The target is the transcription regulator TrmB C-terminal domain-containing protein from Candidatus Nitrosotalea sp. TS.

Target sequence: MQERELTELWNEIPAFMVETSDTKKEKMQMLQGTPQINSKIKSLINNTKDELCLFCTEKDLSRLYYADFFELLSDSISDFKIIVSPARKMPEHARQIDRNKIKIMPGNKWGELCFLVRDSDEVMFFLRNANHISHNVFAMWADSPALIASMRMLFELCWTNSENVY

Starting minibinder sequence: SKLTKEEIARKFAENIAEIAKNMEYEFAKIVIEIAAKAILNYLSIDSGTTEEEIEEKVKRALKMFEENGSVDPDELVKILLE

This is the structural model for those sequences.
């Protein structure tokens, strides 16, 4: 009976899923809680060989600033690009970032979108949960080639249409 | 070269159809929801489309996957471009 309850929870609430849920060659992982999520972000930054692409809100950018991720990005020998959306002017915390590496994208009517793409190898989404008031406590990581291609395409389209407002 | 909205929607829909074919069902649902919402917001950036209209289009894309176990890229393109 406990095993059936855990199996049902596993299948219905993926936020507690283990590192691999691989029914095919591709891997996907649900992450819960700030320590696990931050550890994964640090790993993505440190493993980047070509570029790390971040699409985020101003709130997410602020969280990354206070978690010292900008120092980690600055120390990396790899390239990175950041889009902040929605935003109409460069956020205050962005002053430490090279102005050629960050753009803003004005006006959208959607909820909060936040994702990272490492090279062409990994993608991570921050999942909004209505039950968590102050920050994302759930994320999804994947190495699916089609998903990575989709999110890279979206990022590149947005980058081309974003403004460098410095 | 500059892609049209139809070309963007087509490329995206083909990738989502591939995800739907290869990814475990419950994870595919999560991905389709997030990715469809993201591309719909991009395609709607300079329009009067509301967040509620975007959410309804996302629900329609999810329903197609839930009912069929797959995503028809032609039908998804129609949803994305409405």
């Amino acid at each position: 009976m406990q095993e059936r309850e855990l199996t049902e929870l596993w299948n219905e609430i993926p936020a507690f899923m283990v590192e691999t849920s691989d029914t095919k060659k591709e891997k996907m992982q649900m992450l819960q809680g700030t320590p696990q999520i931050n550890s994964k972000i640090k790993s993505l930054i440190n493993n980047t060989k070509d570029e790390l692409c971040l699409f985020c809100t101003e709130k997410d950018l602020s969280r990354l600033y206070y978690a010292d991720f900008f120092e980690l990005l600055s120390d990396s020998i790899s390239d990175f690009k950041i889009i902040v959306s929605p935003a109409r002017k460069m956020p205050e915390h962005a002053r430490q970032i090279d102005r050629n590496k960050i753009k803003i994208m004005p006006g959208n009517k959607w909820g909060e979108l936040c994702f990272l793409v490492r090279d062409s190898d990994e993608v991570m989404f921050f999942l909004r949960n209505a039950n968590h008031i102050s920050h994302n406590v759930f994320a999804m990581w994947a190495d699916s080639p089609a998903l990575i291609a989709s999110m890279r395409m979206l990022f590149e389209l947005c980058w081309t249409n974003s403004e460098n407002v410095y | 070269s500059k892609l049209t909205k139809e070309e963007i929607a087509r490329k995206f829909a083909e990738n989502i159809a591939e995800i739907a074919k290869n990814m475990e069902y419950e994870f595919a649902k999560i991905v389709i929801e997030i990715a469809a919402k993201a591309i719909l917001n991009y395609l709607s950036i300079d329009s009067g489309t509301t967040e509620e209209e975007i959410e309804e289009k996302v629900k329609r894309a999810l329903k197609m996957f839930e009912e069929n176990g797959s995503v028809d890229p032609d039908e998804l393109v129609k949803i994305l471009l409405e």

All the structures and effects on binding described here come from computer prediction, and none from a laboratory measurement.

The first replacement is E51K, in the binder's third helix, where the glutamate lies against target K109. Is this variant predicted to retain less affinity than the starting design? Yes, it retains less. The new lysine rests on target W110 instead, which also picks up binder K37 and loses its packing with binder N41. Reversing the charge probably removes an attraction to target K109. The starting design remains the incumbent, the best design so far and the basis for the next variant.

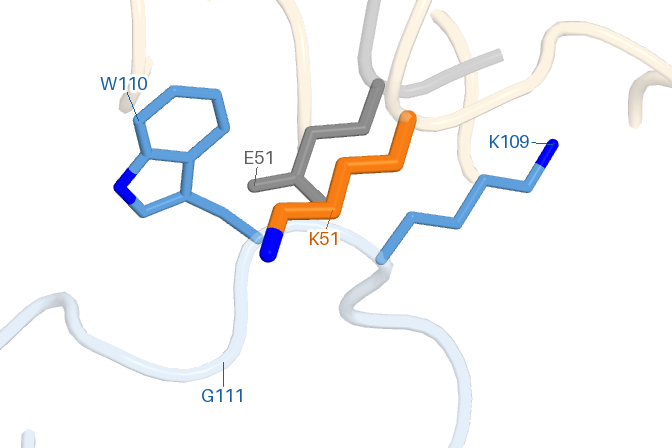
E51K beside target K109, W110 and G111, with the old side chain in gray, the new one in orange and target residues in blue. The close-ups each come from a single predicted structure, whose polar contacts are dashed; the discussion ignores those that don't recur across predictions.

Binder N41, in the second helix, touches target W110 and hydrogen bonds to its backbone. Is the N41P variant predicted to be the better binder? No, it is comparable, so the incumbent stays. The binder shifts, setting proline against target K109 and W110, while binder Y42 loses target L154 and C158. A new hydrogen bond from the backbone of binder A38 to target W110 may help offset the losses.

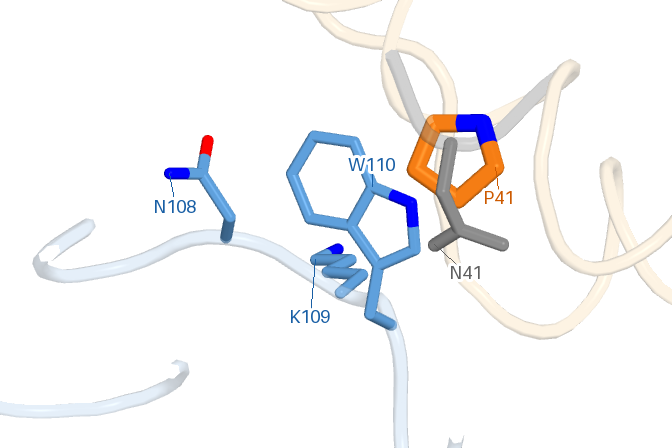
N41P with target N108, K109 and W110.

Next along that helix, binder Y42 nestles against target L154, L157 and C158 and hydrogen bonds to N161. Is the Y42Q variant expected to bind worse than the incumbent? Yes, far worse. Glutamine still reaches target L154, L157 and C158, but makes no bond to N161. A flexible polar side chain probably covers this hydrophobic patch much less well than an aromatic ring.

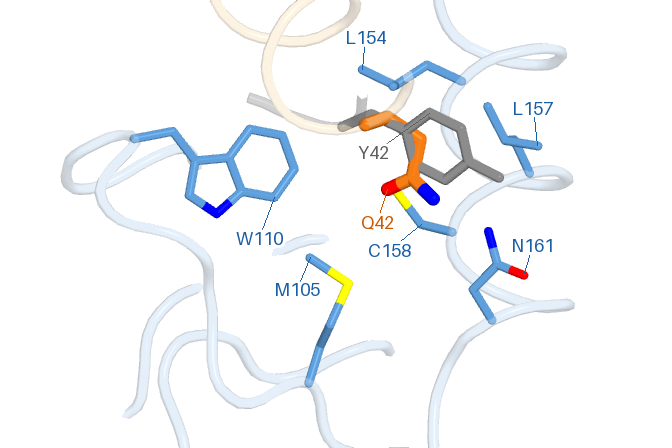
Y42Q with target L154, L157, C158 and N161.

Binder M23, in the loop between the first two helices, leans on target M28. Does M23F leave the predicted affinity intact? No, affinity drops. Phenylalanine keeps target M28 and adds S144 and L147, so the contacts alone do not explain the decline. The rigid ring may fit less comfortably than a pliable methionine.

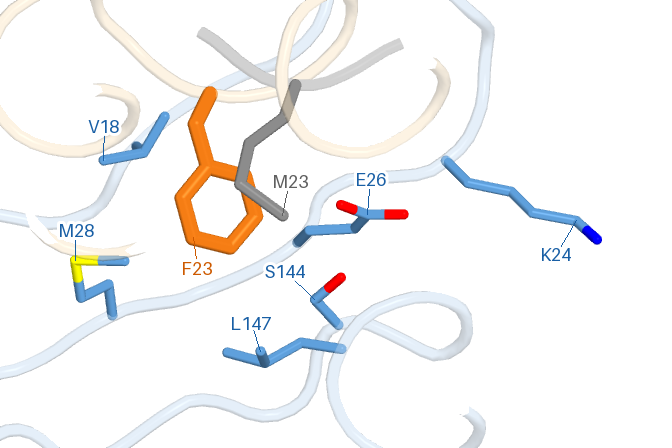
M23F among target M28, S144 and L147.

In the first helix, binder N15 forms a hydrogen bond with target S150. Does the N15R variant retain less modelled affinity than the incumbent? Yes, far less. The binder moves, and arginine lies along target A149 and S150, bonding to the backbone of A149 instead. The likely cost is the loss of a short polar link to the serine, along with having to accommodate a longer side chain.

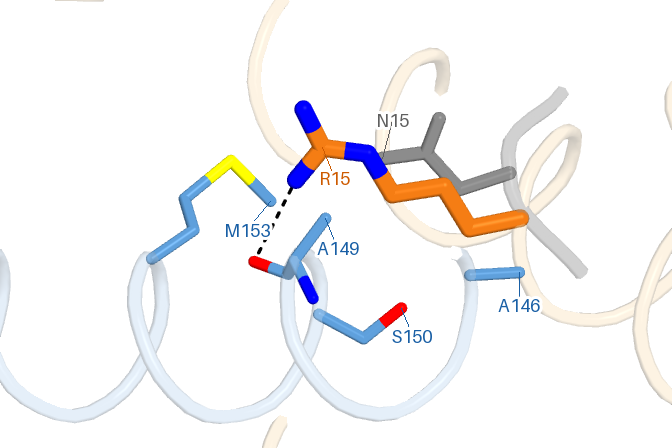
N15R with target A146, A149, S150 and M153.

Binder G48 sits in the loop after the second helix and has no consistent contact with the target. Is the G48D variant predicted to be the better binder? No, it is predicted worse. Aspartate only grazes target K109. Opposite charges can attract, but so marginal a contact may not repay the loss of glycine's backbone freedom in a loop.

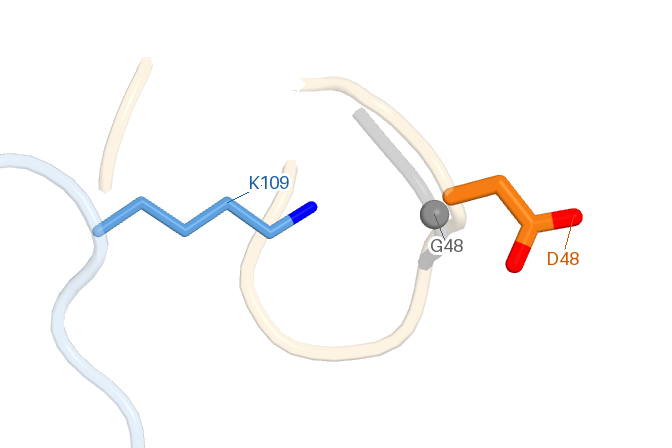
G48D near target K109.

Binder F27, early in the second helix, presses against target M28 and M30. Is the F27L variant computed to bind worse than the incumbent? Yes, by a wide margin. The binder settles differently, with leucine touching target F16 and M28 but no longer M30. Aromatic rings pair well with methionine, and the smaller leucine probably cannot span the same surface.

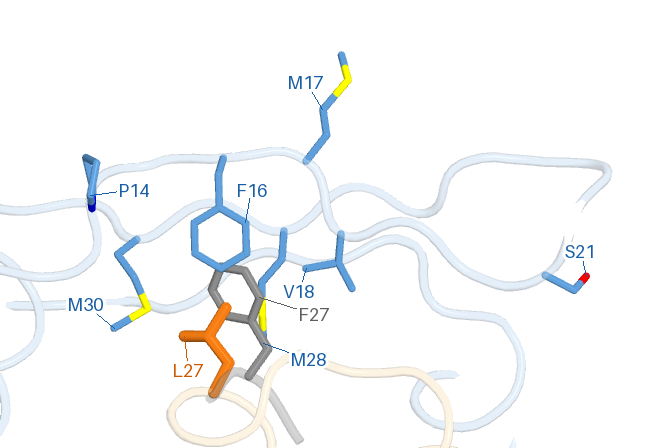
F27L with target F16, M28 and M30.

Farther along the second helix, binder A38 touches target L113. Does A38L leave the expected affinity intact? No, affinity falls steeply. Leucine reaches target M151 and L154 as well as L113, and the binder changes position. Although the surroundings are hydrophobic, there may be too little room for the larger side chain without displacing the helix.

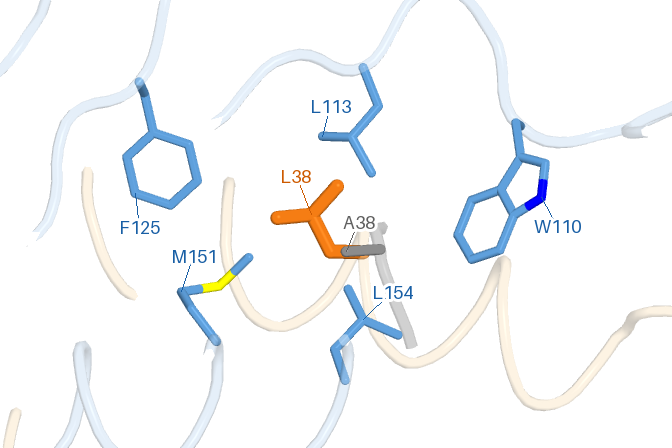
A38L among target L113, M151 and L154.

N15I puts isoleucine in place of the binder asparagine that hydrogen bonds to target S150. Is this variant predicted to retain less affinity than the incumbent? Yes, much less. The modelled complex is too uncertain for its contacts to be read. On chemistry alone, the side chain's inability to form a hydrogen bond is a plausible cause.

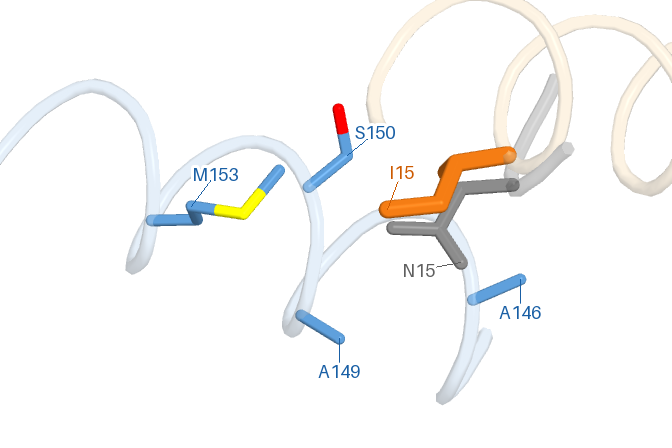
N15I with target A146, A149, S150 and M153.

N15T offers target S150 a threonine hydroxyl in place of the same binder amide. Is this variant predicted to bind better than the incumbent? No, it is predicted worse. Threonine touches target S150 without hydrogen bonding to it, the binder shifts, and binder F12 gains target L154. Polarity alone seems insufficient, perhaps because the bond depends on asparagine's reach and geometry.

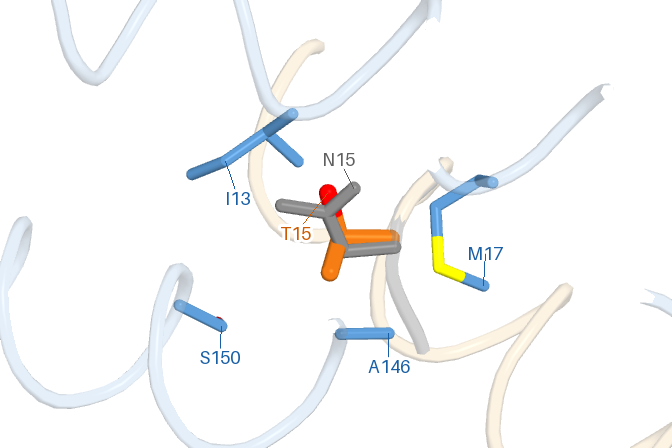
N15T near target A146 and S150, with the old binder superimposed on the new pose.

N15V replaces that partner of target S150 with a small hydrophobic residue. Is this variant expected to bind worse than the incumbent? Yes, far worse. Valine rests on target S150 with no hydrogen bond. As the binder moves, its E18 leaves target A146, its N41 bonds to target N108 and its I54 meets target W110. These new contacts apparently cannot make up for the missing link to the serine.

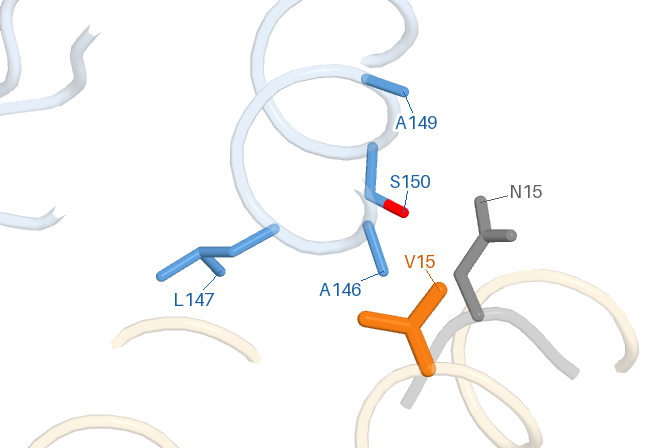
N15V with target A146, L147, A149 and S150.

Binder I8, in the first helix, sits against target L157. Does I8M leave the computed affinity intact? No, affinity drops. Methionine meets the same leucine, though the binder's placement changes. The contacts give no clear explanation, but the stiffer, branched isoleucine may hold this end of the helix more steadily.

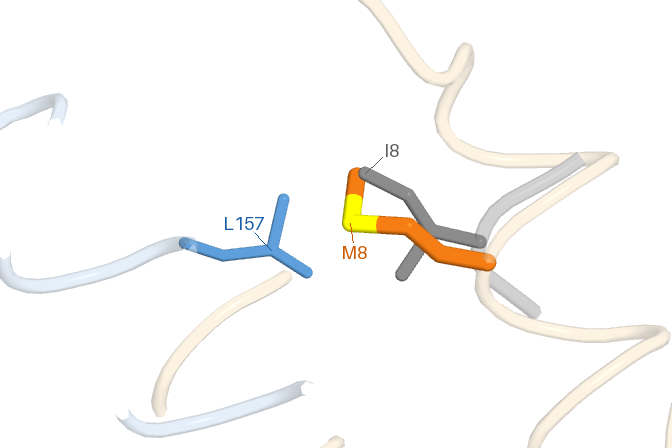
I8M beside target L157.

Binder E26, near the beginning of the second helix, makes no lasting contact with the target. Does the E26L variant retain less predicted affinity than the incumbent? No, it holds more, and becomes the new incumbent. Leucine lies against target E12 and I13. Binder F27 also reaches target I13, and binder E33 touches target M1 and bonds to its backbone, while binder E51 loses target K109. Leucine probably helps by offering nonpolar surface to target I13 and removing a negative charge near target E12.

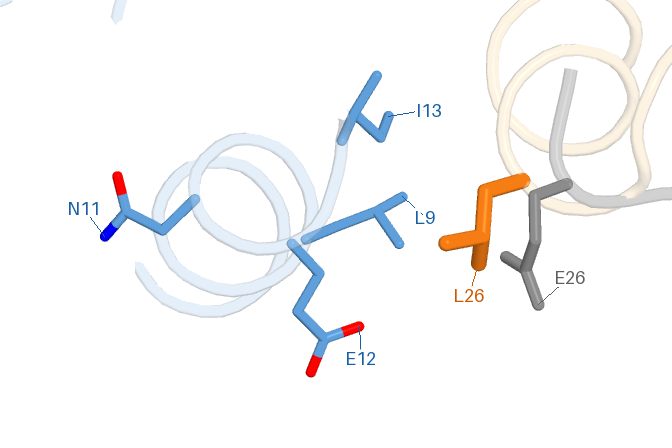
E26L with target L9, N11, E12 and I13.

In this incumbent's first helix, E18 rests on target A146. Is the variant that adds E18W predicted to be the better binder? No, it is predicted far worse. Tryptophan keeps target A146 and adds T20, so the contacts do not account for the loss. The bulky ring may be awkward here, or the glutamate's charge may be useful.

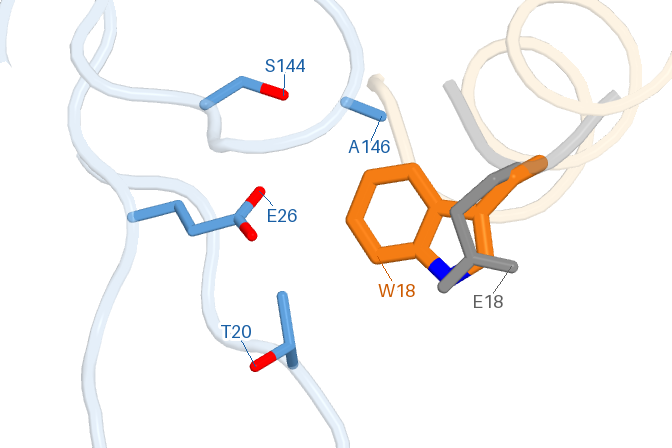
E18W with target T20, E26, S144 and A146.

Binder A35, midway along the second helix, only brushes target M151. Is the A35V variant modelled as worse at binding than the incumbent? No, it is better, and the incumbent now carries both E26L and A35V. Valine lightly touches target L147, S150 and M151, while binder F12 gains target L154 and binder F27 loses target I13. The modest added bulk may fill spare room without crowding the interface.

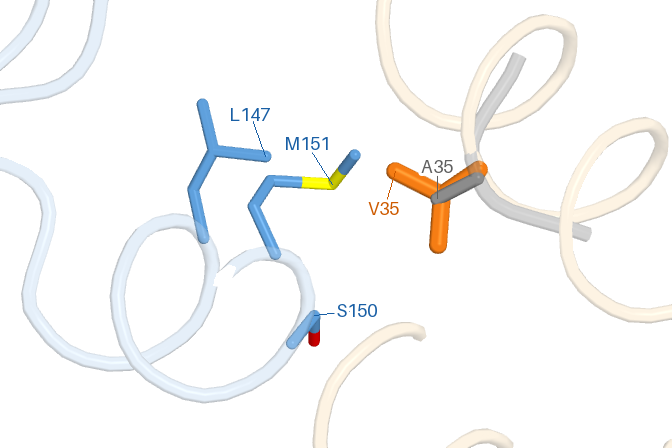
A35V with target L147, S150 and M151.

Binder K2, in the loop that opens the chain, has only a glancing contact with target N161. Does K2L leave the predicted affinity intact? Yes, it is about the same, and the replacement is not kept. Leucine finds no regular partner, suggesting that this position contributes little. Elsewhere, binder F27 regains target I13 and binder E55 comes near the like-charged target E3, effects that may cancel.

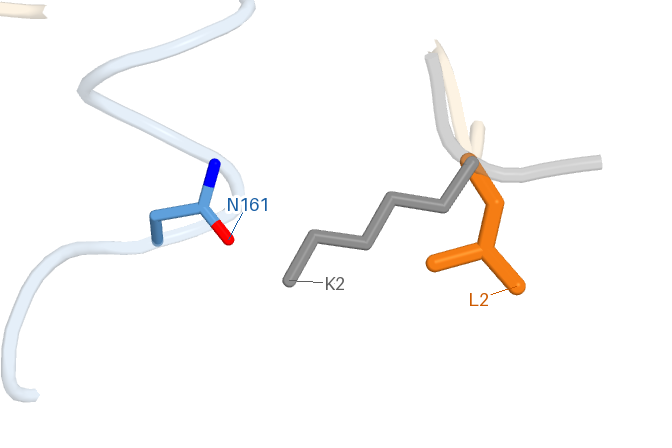
K2L near target N161.

Y42F removes the hydroxyl from the binder tyrosine that covers target L154, L157 and C158 and hydrogen bonds to N161. Is this variant expected to retain less affinity than the incumbent? No, it retains about the same, and the incumbent stands. Phenylalanine preserves the packing without the hydrogen bond. Since Y42Q loses that bond too and fares far worse, the ring appears to matter much more than the hydroxyl.

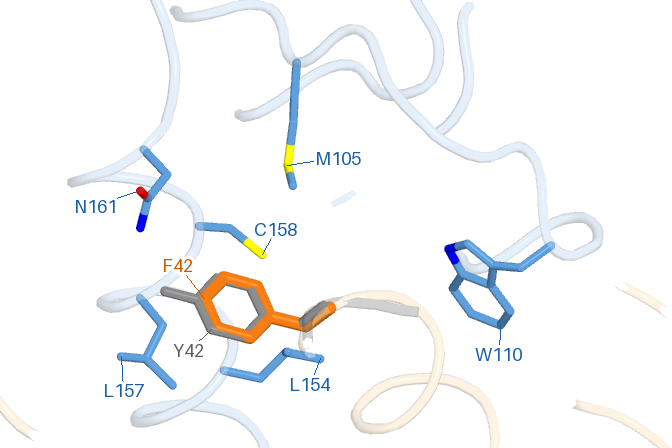
Y42F with target L154, L157, C158 and N161.

The best design overall carries E26L and A35V. It is predicted to bind far better than the starting design, and its interface is modelled with confidence.

Final sequence: SKLTKEEIARKFAENIAEIAKNMEYLFAKIVIEIVAKAILNYLSIDSGTTEEEIEEKVKRALKMFEENGSVDPDELVKILLE

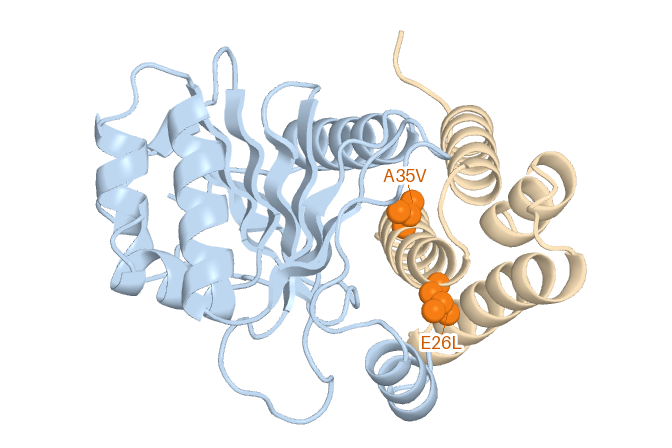
The whole final complex, with the target in pale blue, the binder in pale orange and the side chains from E26L and A35V as orange spheres.

For this target, the predictions favor a largely hydrophobic face built on the binder's first two helices. In the first, binder I8 meets target L157, binder F12 meets target S150, M153 and L154, and binder I19 meets target A146 and L147. In the second, binder I30 covers target L9 and I13, binder V31 covers target M140 and L147, and binder I34 covers target F125. Aromatic rings are favored at binder position 27, against target M28, and at position 42, where tyrosine and phenylalanine serve about equally. The clearest polar preference is binder N15, whose hydrogen bond to target S150 none of the tested alternatives is seen to reproduce.

The predicted gains come from leucine at binder position 26 and valine at 35, although neither makes a firm contact in the final model. Extra contacts alone are a poor guide, as the predictions disfavor leucine at binder position 38, tryptophan at 18 and phenylalanine at 23, each of which touches more of the target. They also favor keeping isoleucine at binder position 8 and glycine at 48, and avoiding a lysine at 51, near target K109.